Q: What surface does the binder cover on this target, an RND transporter from Hydrogenophaga, possibly just one domain of it?

Target: MHQPSSRTLQRLAARLATTVLIGSATIAHSQTAPPAPASPAASPAASLPLVAAEVRKVDLRAGKITLKHGEIPNLEMPPMTMVFVVEDAALLDQLKPGDRVKFTADKRLGSYKVLTLQRDE

Starting binder: PSEEERRRIERYGRWRLRNMPDEVMNIFIKFLRNGAGALSDEELEILRSFMRYMYRYLRLMLQ

Structure prediction before any mutation:
């Protein structure tokens, strides 16, 4: 397949995010001056919006779930497939790949975490 | 692409650039070191899902 194009590979090889930002200036340095430590969102997140998703994988041992999910408004996160941490393993007990769920999520301590999850039927 | 599709590509791509998760970066590095055959189906799905809109965004912004 034609992934080996030198122009594309060289731009993505070692500095993937930086190459993307060349078109708009060298704001890439703000990636290392992490906005994460300066601005922890202190908003109460108890009533986060429910998001539809399909379970792609459940990892009970690691406490993780892979979800193909719709938009997550509180994170401005677009639809995609991603891994989430689930601290309450009881939420995972009866889930299997292919199940449809509604969930809430937030970003905490550098990871994306599921806060609530319920199976659709 | 339609105007609404352009807005979607821009929004979805910009999010990815600003918020690239470590997990996606790790999968991408694994892909570069070991090739697609080293990735699980889950890892491939995560990577493809992430890169789909990032690539479209880059094409749009560089043209």
């Amino acid at each position: 397949m034609h992934q080996p194009s030198s122009r594309t590979l060289q731009r993505l090889a070692a500095r993937l995010a930086t190459t993307v930002l060349i078109g708009s200036a060298t704001i890439a340095h703000s990636q290392t001056a992490p906005p994460a430590p300066a601005s922890p969102a202190a908003s109460p997140a108890a009533s986060l919006p429910l998001v539809a998703a399909e379970v792609r994988k459940v990892d009970l041992r690691a406490g993780k779930i892979t979800l193909k999910h719709g938009e997550i408004p509180n994170l401005e996160m677009p639809p995609m497939t991603m891994v989430f941490v689930v601290e309450d393993a009881a939420l995972l007990d009866q889930l299997k790949p292919g199940d449809r769920v509604k969930f809430t999520a937030d970003k905490r301590l550098g990871s994306y975490k599921v806060l609530t999850l319920q199976r659709d039927e | 692409p339609s105007e609404e599709e352009r807005r979607r590509i821009e929004r979805y791509g910009r999010w990815r650039l600003r918020n690239m998760p470590d997990e996606v970066m790790n999968i991408f590095i694994k892909f570069l070191r070991n090739g697609a055959g080293a990735l699980s189906d889950e890892e491939l799905e995560i990577l493809r899902s992430f890169m789909r809109y990032m690539y479209r965004y880059l094409r749009l912004m560089l043209q």

A: It covers neighboring strands and a loop. The target offers nonpolar Pro78, Pro79, Met80, Met82, Val83 and Tyr112, polar Thr66 and Thr81, and charged Arg56, Lys57 and Glu71. The binder has three helices. All structures here are models, and every binding outcome is a prediction drawn from them.

Q: The starting binder is the first template, meaning the best design so far. What does p.Tyr12Asp/p.Ile46Val/p.Phe50Ile do to it?

A: Predicted affinity decreases sharply, and no reliable complex emerges. Tyr12 in helix 1 lay on target Pro78 and Pro79; in helix 3, Ile46 covered target Thr66, Thr81 and Met82, while Phe50 grazed Met80. Shrinking all three may remove too much nonpolar surface.

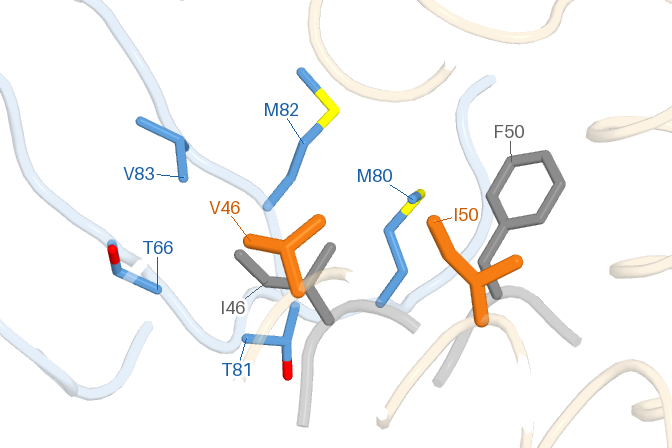
p.Ile46Val/p.Phe50Ile near target Thr66, Met80, Thr81 and Met82, with old side chains gray, new ones orange and target residues blue. Throughout, dashed lines are the polar contacts of just the one model drawn; only those that persist from model to model count as bonds in the text.

Q: And p.Glu10Ile/p.Glu42Asp/p.Ile46Val?

A: This variant is predicted to bind more tightly and becomes the template. The pose shifts. In helix 3, Asp42 keeps the salt bridge to target Lys57 and hydrogen bond to Thr66, and Val46 still meets Thr81 and Met82. Both shorter side chains stop packing against Thr66, and position 10 makes no lasting contact, so the gain has no obvious source.

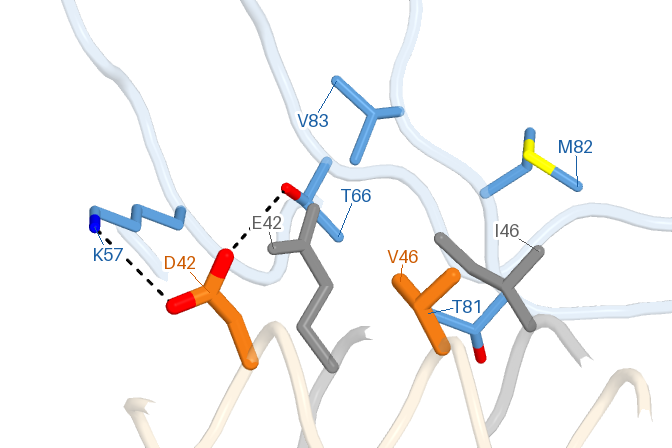
p.Glu42Asp/p.Ile46Val beside target Lys57, Thr66, Thr81 and Met82.

Q: What about p.Leu17Phe/p.Arg18Trp/p.Ser49Thr?

A: It underperforms badly in silico, leaving the placement uncertain. Ser49 in helix 3 hydrogen-bonded to the backbone of target Thr81, where threonine's extra methyl might crowd. The new aromatics, at helix 1 positions that had no stable contact, could also be responsible.

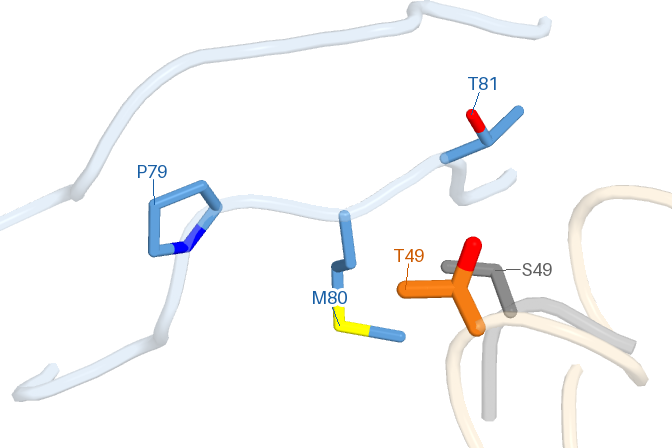
p.Ser49Thr with target Pro79, Met80 and Thr81.

Q: How does p.Arg16Tyr/p.Glu23Trp/p.Leu62Asn fare?

A: It is expected to reduce affinity greatly, and the model finds no convincing fit. Glu23 in helix 2 touched target Val83 and hydrogen-bonded to Ser111; tryptophan may be too bulky there. Arg16 only brushed the target's Pro78 to Met80 stretch, and Leu62 made no regular contact.

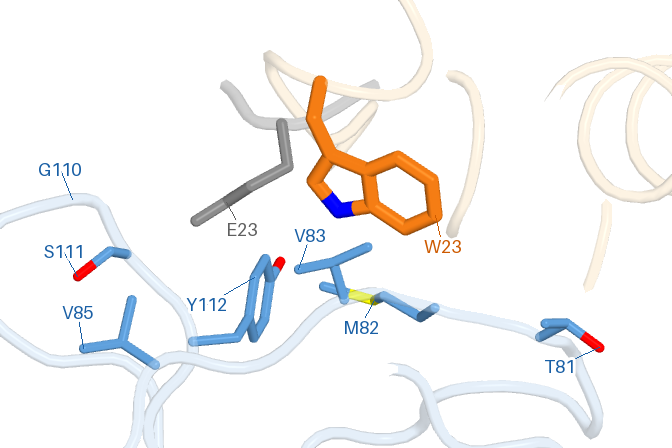
p.Glu23Trp near target Val83, Ser111 and Tyr112.

Q: What happens with p.Val24Gly/p.Leu58Met?

A: The pair is computed to be strongly unfavorable, with no dependable pose. Val24 in helix 2 rested on target Met82, whereas Leu58 in helix 3 was outside the interface. Glycine removes that side chain and can loosen a helix, but the two mutations' effects cannot be separated.

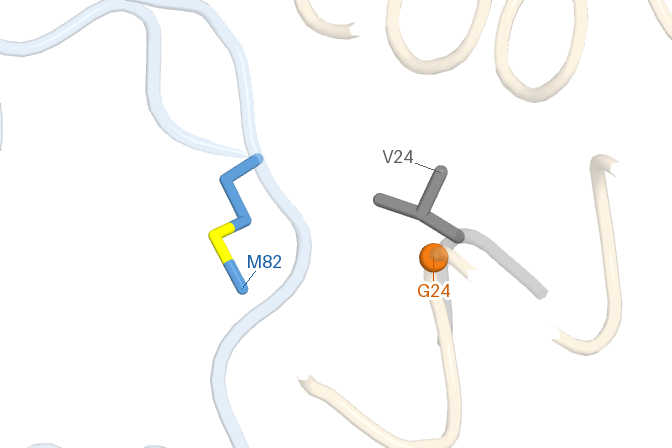
p.Val24Gly beside target Met82.

Q: And two tyrosines in helix 1, p.Arg11Tyr/p.Arg18Tyr?

A: Predicted affinity decreases steeply. Arg11's salt bridge with target Glu71 gives way to a tyrosine hydrogen bond and packing against Pro78, while Tyr18 stays uninvolved. The binder moves and its Trp15 stops packing on target Glu76, which may matter more than the lost charge.

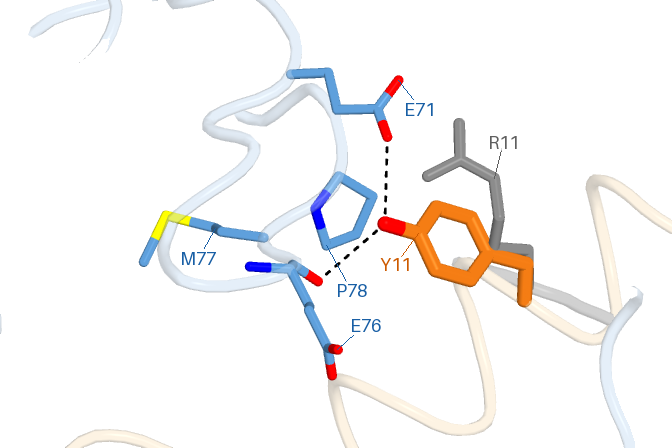
p.Arg11Tyr near target Glu71, Glu76 and Pro78, with the old binder superposed on the new pose.

Q: What comes of p.Arg16Lys/p.Glu23Val?

A: The variant is predicted to bind far more weakly. Val23 meets target Met82 and Val83 but cannot hydrogen-bond to Ser111, and Lys16 just skims Pro78. In the altered pose, Trp15 loses its backbone hydrogen bond to target Glu76 and its packing on Met80, and Val24 leaves Met82. New contacts from binder Tyr12, Ser49 and Phe50 apparently do not compensate.

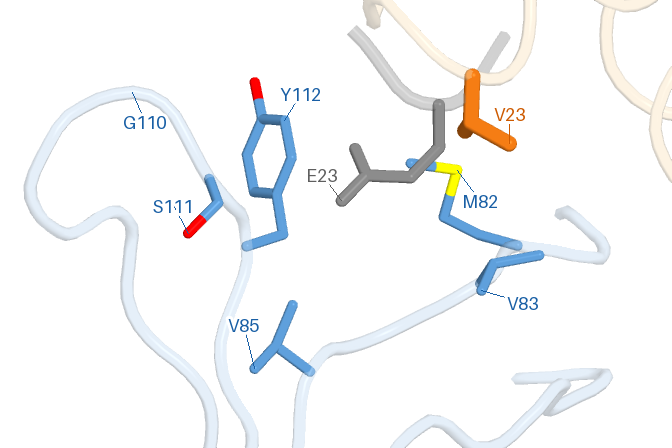
p.Glu23Val with target Met82, Val83 and Ser111.

Q: How about p.Tyr12Arg/p.Glu23Lys/p.Glu45Asp?

A: These are computed to be highly unfavorable, and the complex is poorly defined. Tyr12's ring over the target's prolines goes, and position 23 reverses charge. Glu45 in helix 3 paired with target Arg56 and hydrogen-bonded to Thr81; aspartate may be too short to do both.

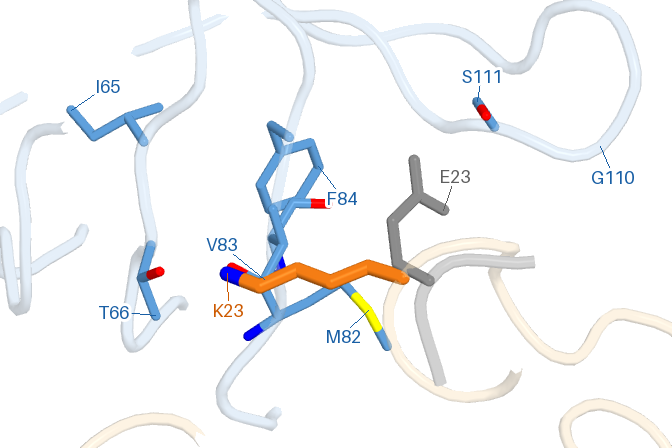
p.Glu23Lys near target Met82, Val83 and Ser111, with the variant overlaid on the earlier pose.

Q: What does p.Arg16Lys/p.Leu17Met/p.Glu45Gln give?

A: A large decrease in predicted affinity. Neutral Gln45 hydrogen-bonds to target Arg56 but loses the salt bridge and the Thr81 contacts, suggesting that the charge matters. Lys16 and Met17 offer the target little. As the binder shifts, Val24 and Val46 leave target Met82, although Ser49 and Phe50 pack against Met80.

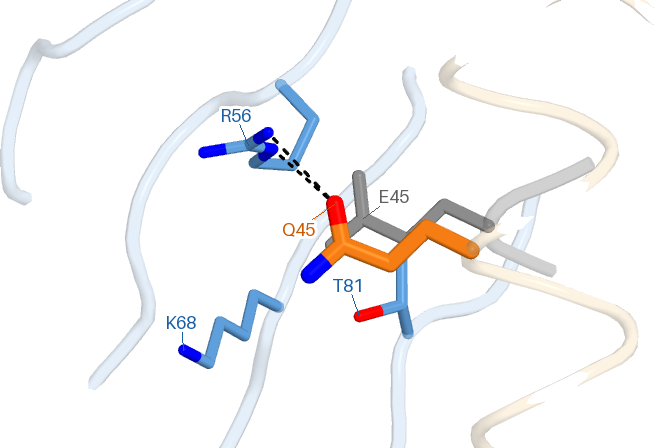
p.Glu45Gln beside target Arg56, Lys68 and Thr81.

Q: And p.Asn19Val/p.Pro21Glu?

A: It is expected to reduce affinity severely, with no trustworthy docking. Pro21, in the loop after helix 1, sat against target Met82 and Tyr112, while Asn19 lightly touched Lys107 and Tyr112. A flexible, charged glutamate probably suits that nonpolar patch less than a rigid proline.

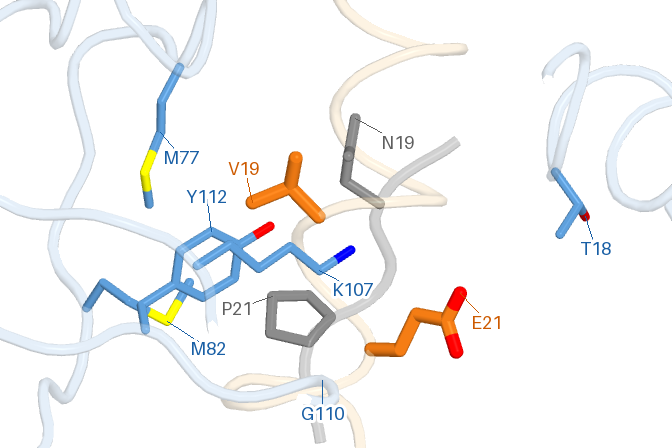
p.Asn19Val/p.Pro21Glu near target Met82, Lys107 and Tyr112, with the variant placed on the earlier pose.

Q: What follows from p.Tyr12Leu/p.Val46Ser/p.Phe50Arg?

A: The design underperforms by a wide margin in silico, and its position is unresolved. Besides losing Tyr12's ring, it puts a hydroxyl and a charge where Val46 and, marginally, Phe50 met target Met82. Polar groups plausibly make poor partners for that methionine.

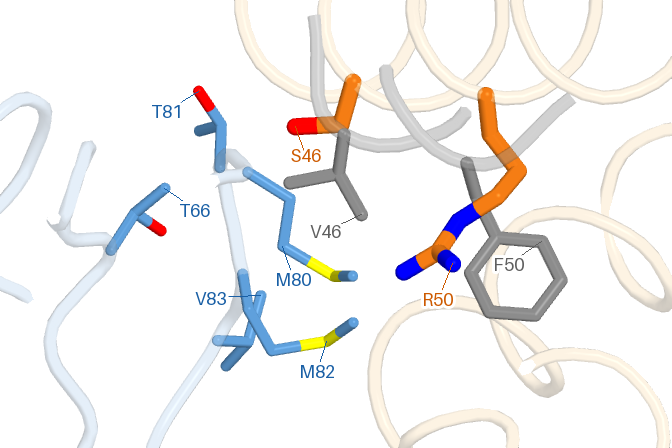
p.Val46Ser/p.Phe50Arg near target Met80, Thr81 and Met82, with the variant set on the earlier pose.

Q: How does p.Asn26Lys/p.Ala36Val/p.Leu44Arg compare?

A: Predicted affinity increases, and all three are carried forward. None of these positions, in helix 2, a loop and helix 3, had a persistent contact, and Lys26 now lies near the like-charged target Lys64. However, the pose shifts and binder Glu23 forms a salt bridge with Lys64, so the benefit may be indirect.

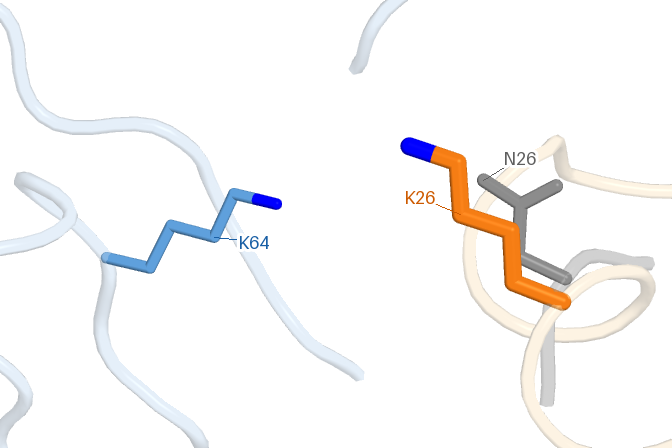
p.Asn26Lys beside target Lys64.

Q: And p.Arg16Leu/p.Val24Gly?

A: It outperforms the template in silico and replaces it. Leu16 only grazes target Met80, and Gly24 scarcely reaches Met82. Elsewhere, Asn19 gains a backbone hydrogen bond to target Tyr112, and Tyr53 in helix 3 packs on Pro78 and hydrogen-bonds to the Pro79 backbone. Smaller side chains may let these neighbors settle in. Glycine 24 also appeared in round 5, so its effect seems to depend on context.

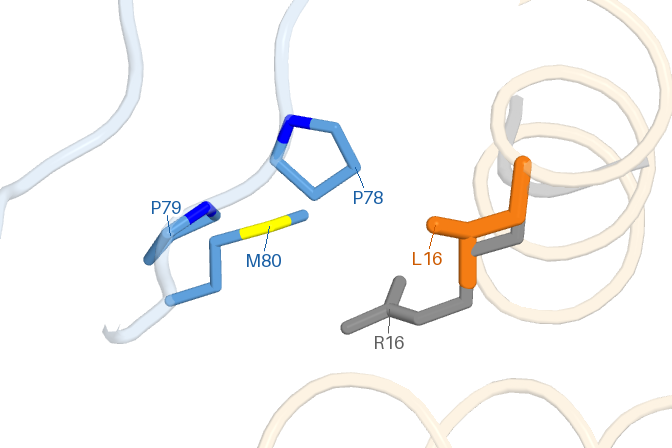
p.Arg16Leu with target Pro78, Pro79 and Met80.

Q: What about p.Glu23Asp/p.Val46Ile?

A: Predicted affinity is essentially unchanged, so the template stays. Asp23 keeps the salt bridge to target Lys64, and Ile46 regains Thr66. In a shifted pose, Phe50 packs on target Met82 and Lys26 moves away from Lys64, but Arg11 loses Glu71. Gains and losses may cancel.

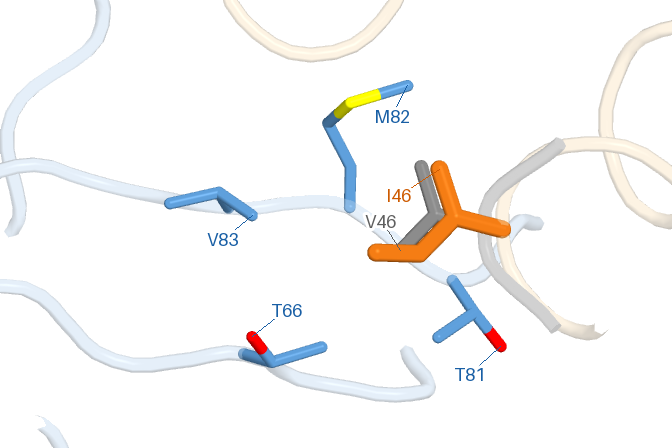
p.Val46Ile near target Thr66, Thr81 and Met82.

Q: What does p.Val46Leu/p.Tyr53Glu do?

A: It is predicted to bind much more weakly, with no credible arrangement. Tyr53 covered target Pro78, Pro79 and Met80 and donated a hydrogen bond, a role glutamate is ill suited to fill. Leucine may also fit against target Thr81 and Met82 less well than valine or isoleucine, which branch nearer the backbone.

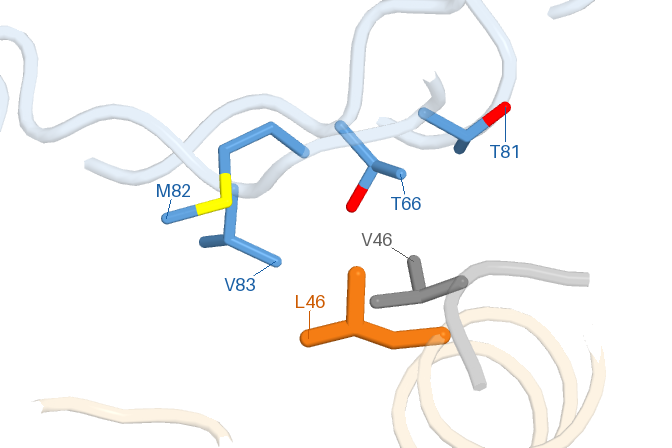
p.Val46Leu beside target Thr66, Thr81 and Met82.

Q: And p.Tyr12Asp/p.Leu32Ile/p.Gly37Ser?

A: It performs about the same in silico and is not kept. Asp12 still touches target Pro78 but not Pro79, and Arg11's bridge to Glu71 disappears. Positions 32 and 37 remain outside the interface. Neither Tyr12's ring nor that bridge appears essential in this template.

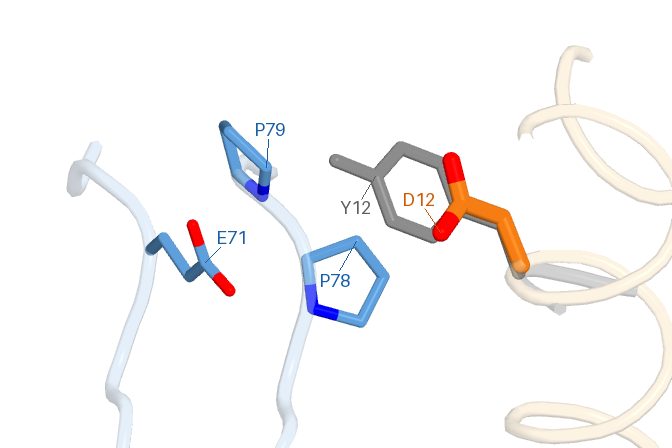
p.Tyr12Asp with target Glu71, Pro78 and Pro79.

Q: How does p.Leu16Met/p.Asp42Ser turn out?

A: It is computed to be very unfavorable. Ser42 touches target Lys57 but cannot form the salt bridge. Met16 packs on target Pro78 and Met80, yet Tyr53 loses Met80 and Val46 loses Met82. The missing charge or competition from methionine could explain the drop.

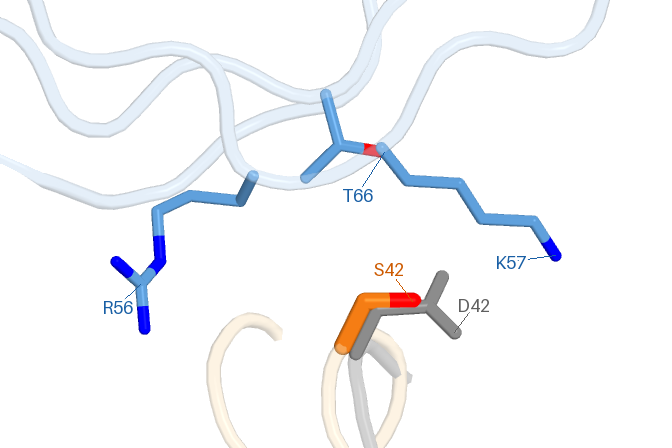
p.Asp42Ser near target Arg56, Lys57 and Thr66.

Q: What about p.Arg11Gln/p.Glu23Asp/p.Glu45Lys?

A: Predicted affinity decreases drastically, and the model cannot place the binder with confidence. Gln11 gives up the charge that paired with target Glu71, but that bridge was dispensable earlier, and Asp23 was tolerated. The likeliest cause is Lys45, which puts a positive charge where glutamate paired with target Arg56.

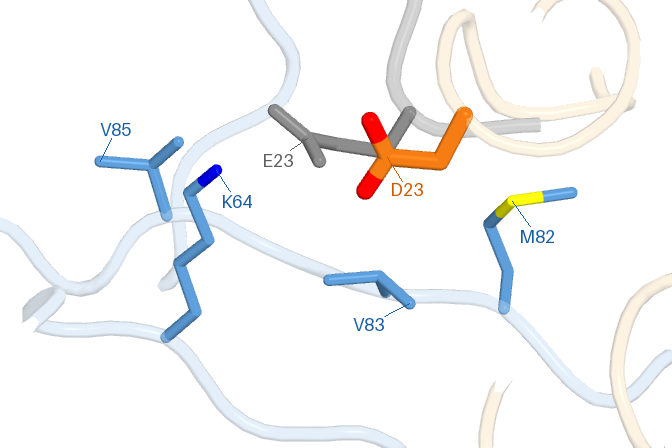
p.Glu23Asp near target Lys64, Met82 and Val83, with the variant superposed on the earlier pose.

Q: And p.Glu23Asp/p.Lys26Ala?

A: It is expected to leave affinity about level, so the template stands. Asp23 preserves the contacts with target Lys64 and Val83. Ala26 removes the like charge near Lys64 without evident benefit, suggesting that any repulsion is mild.

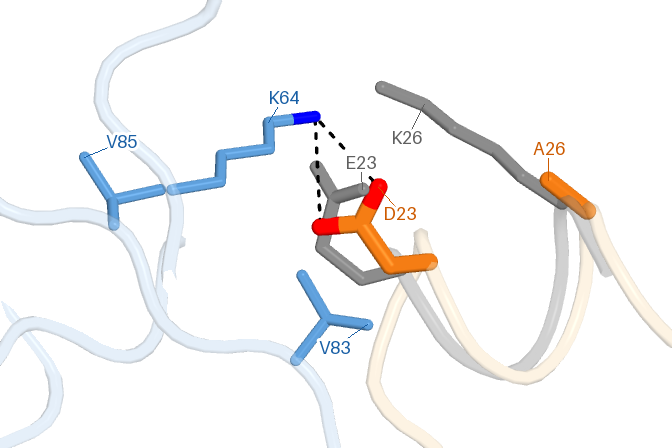
p.Glu23Asp/p.Lys26Ala with target Lys64, Val83 and Val85.

Q: Which design is best overall?

A: The round 13 template, which carries p.Glu10Ile/p.Arg16Leu/p.Val24Gly/p.Asn26Lys/p.Ala36Val/p.Glu42Asp/p.Leu44Arg/p.Ile46Val. Its interface is modeled with confidence, and it is predicted to bind far more tightly than the starting binder.

Final binder: PSEEERRRIIRYGRWLLRNMPDEGMKIFIKFLRNGVGALSDDEREVLRSFMRYMYRYLRLMLQ

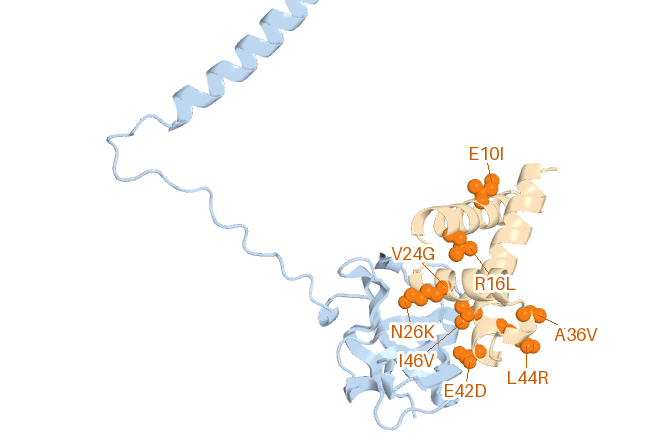
The final complex, with the target pale blue, the binder pale orange and side chains that differ from the start as orange spheres.

Q: What does this target want from a binder?

A: The predictions favor acids facing its basic residues: Glu45 for target Arg56, Asp42 for Lys57, and either glutamate or aspartate at 23 for Lys64. They also favor nonpolar cover, with Trp15 along the target's Glu76 to Pro78 stretch, Tyr53 over Pro78 to Met80, Pro21 against Met82 and Tyr112, and valine or isoleucine at 46 against Thr81 and Met82. Binder Trp15, Asn19, Ser49 and Tyr53 add hydrogen bonds involving backbone atoms. Arg11 and Tyr12 seem more negotiable.

The predictions argue against removing or reversing those acidic charges, putting polar side chains at 46, or replacing Pro21 or Tyr53 with an acid. Because the mutations come in groups, each of these preferences is an inference.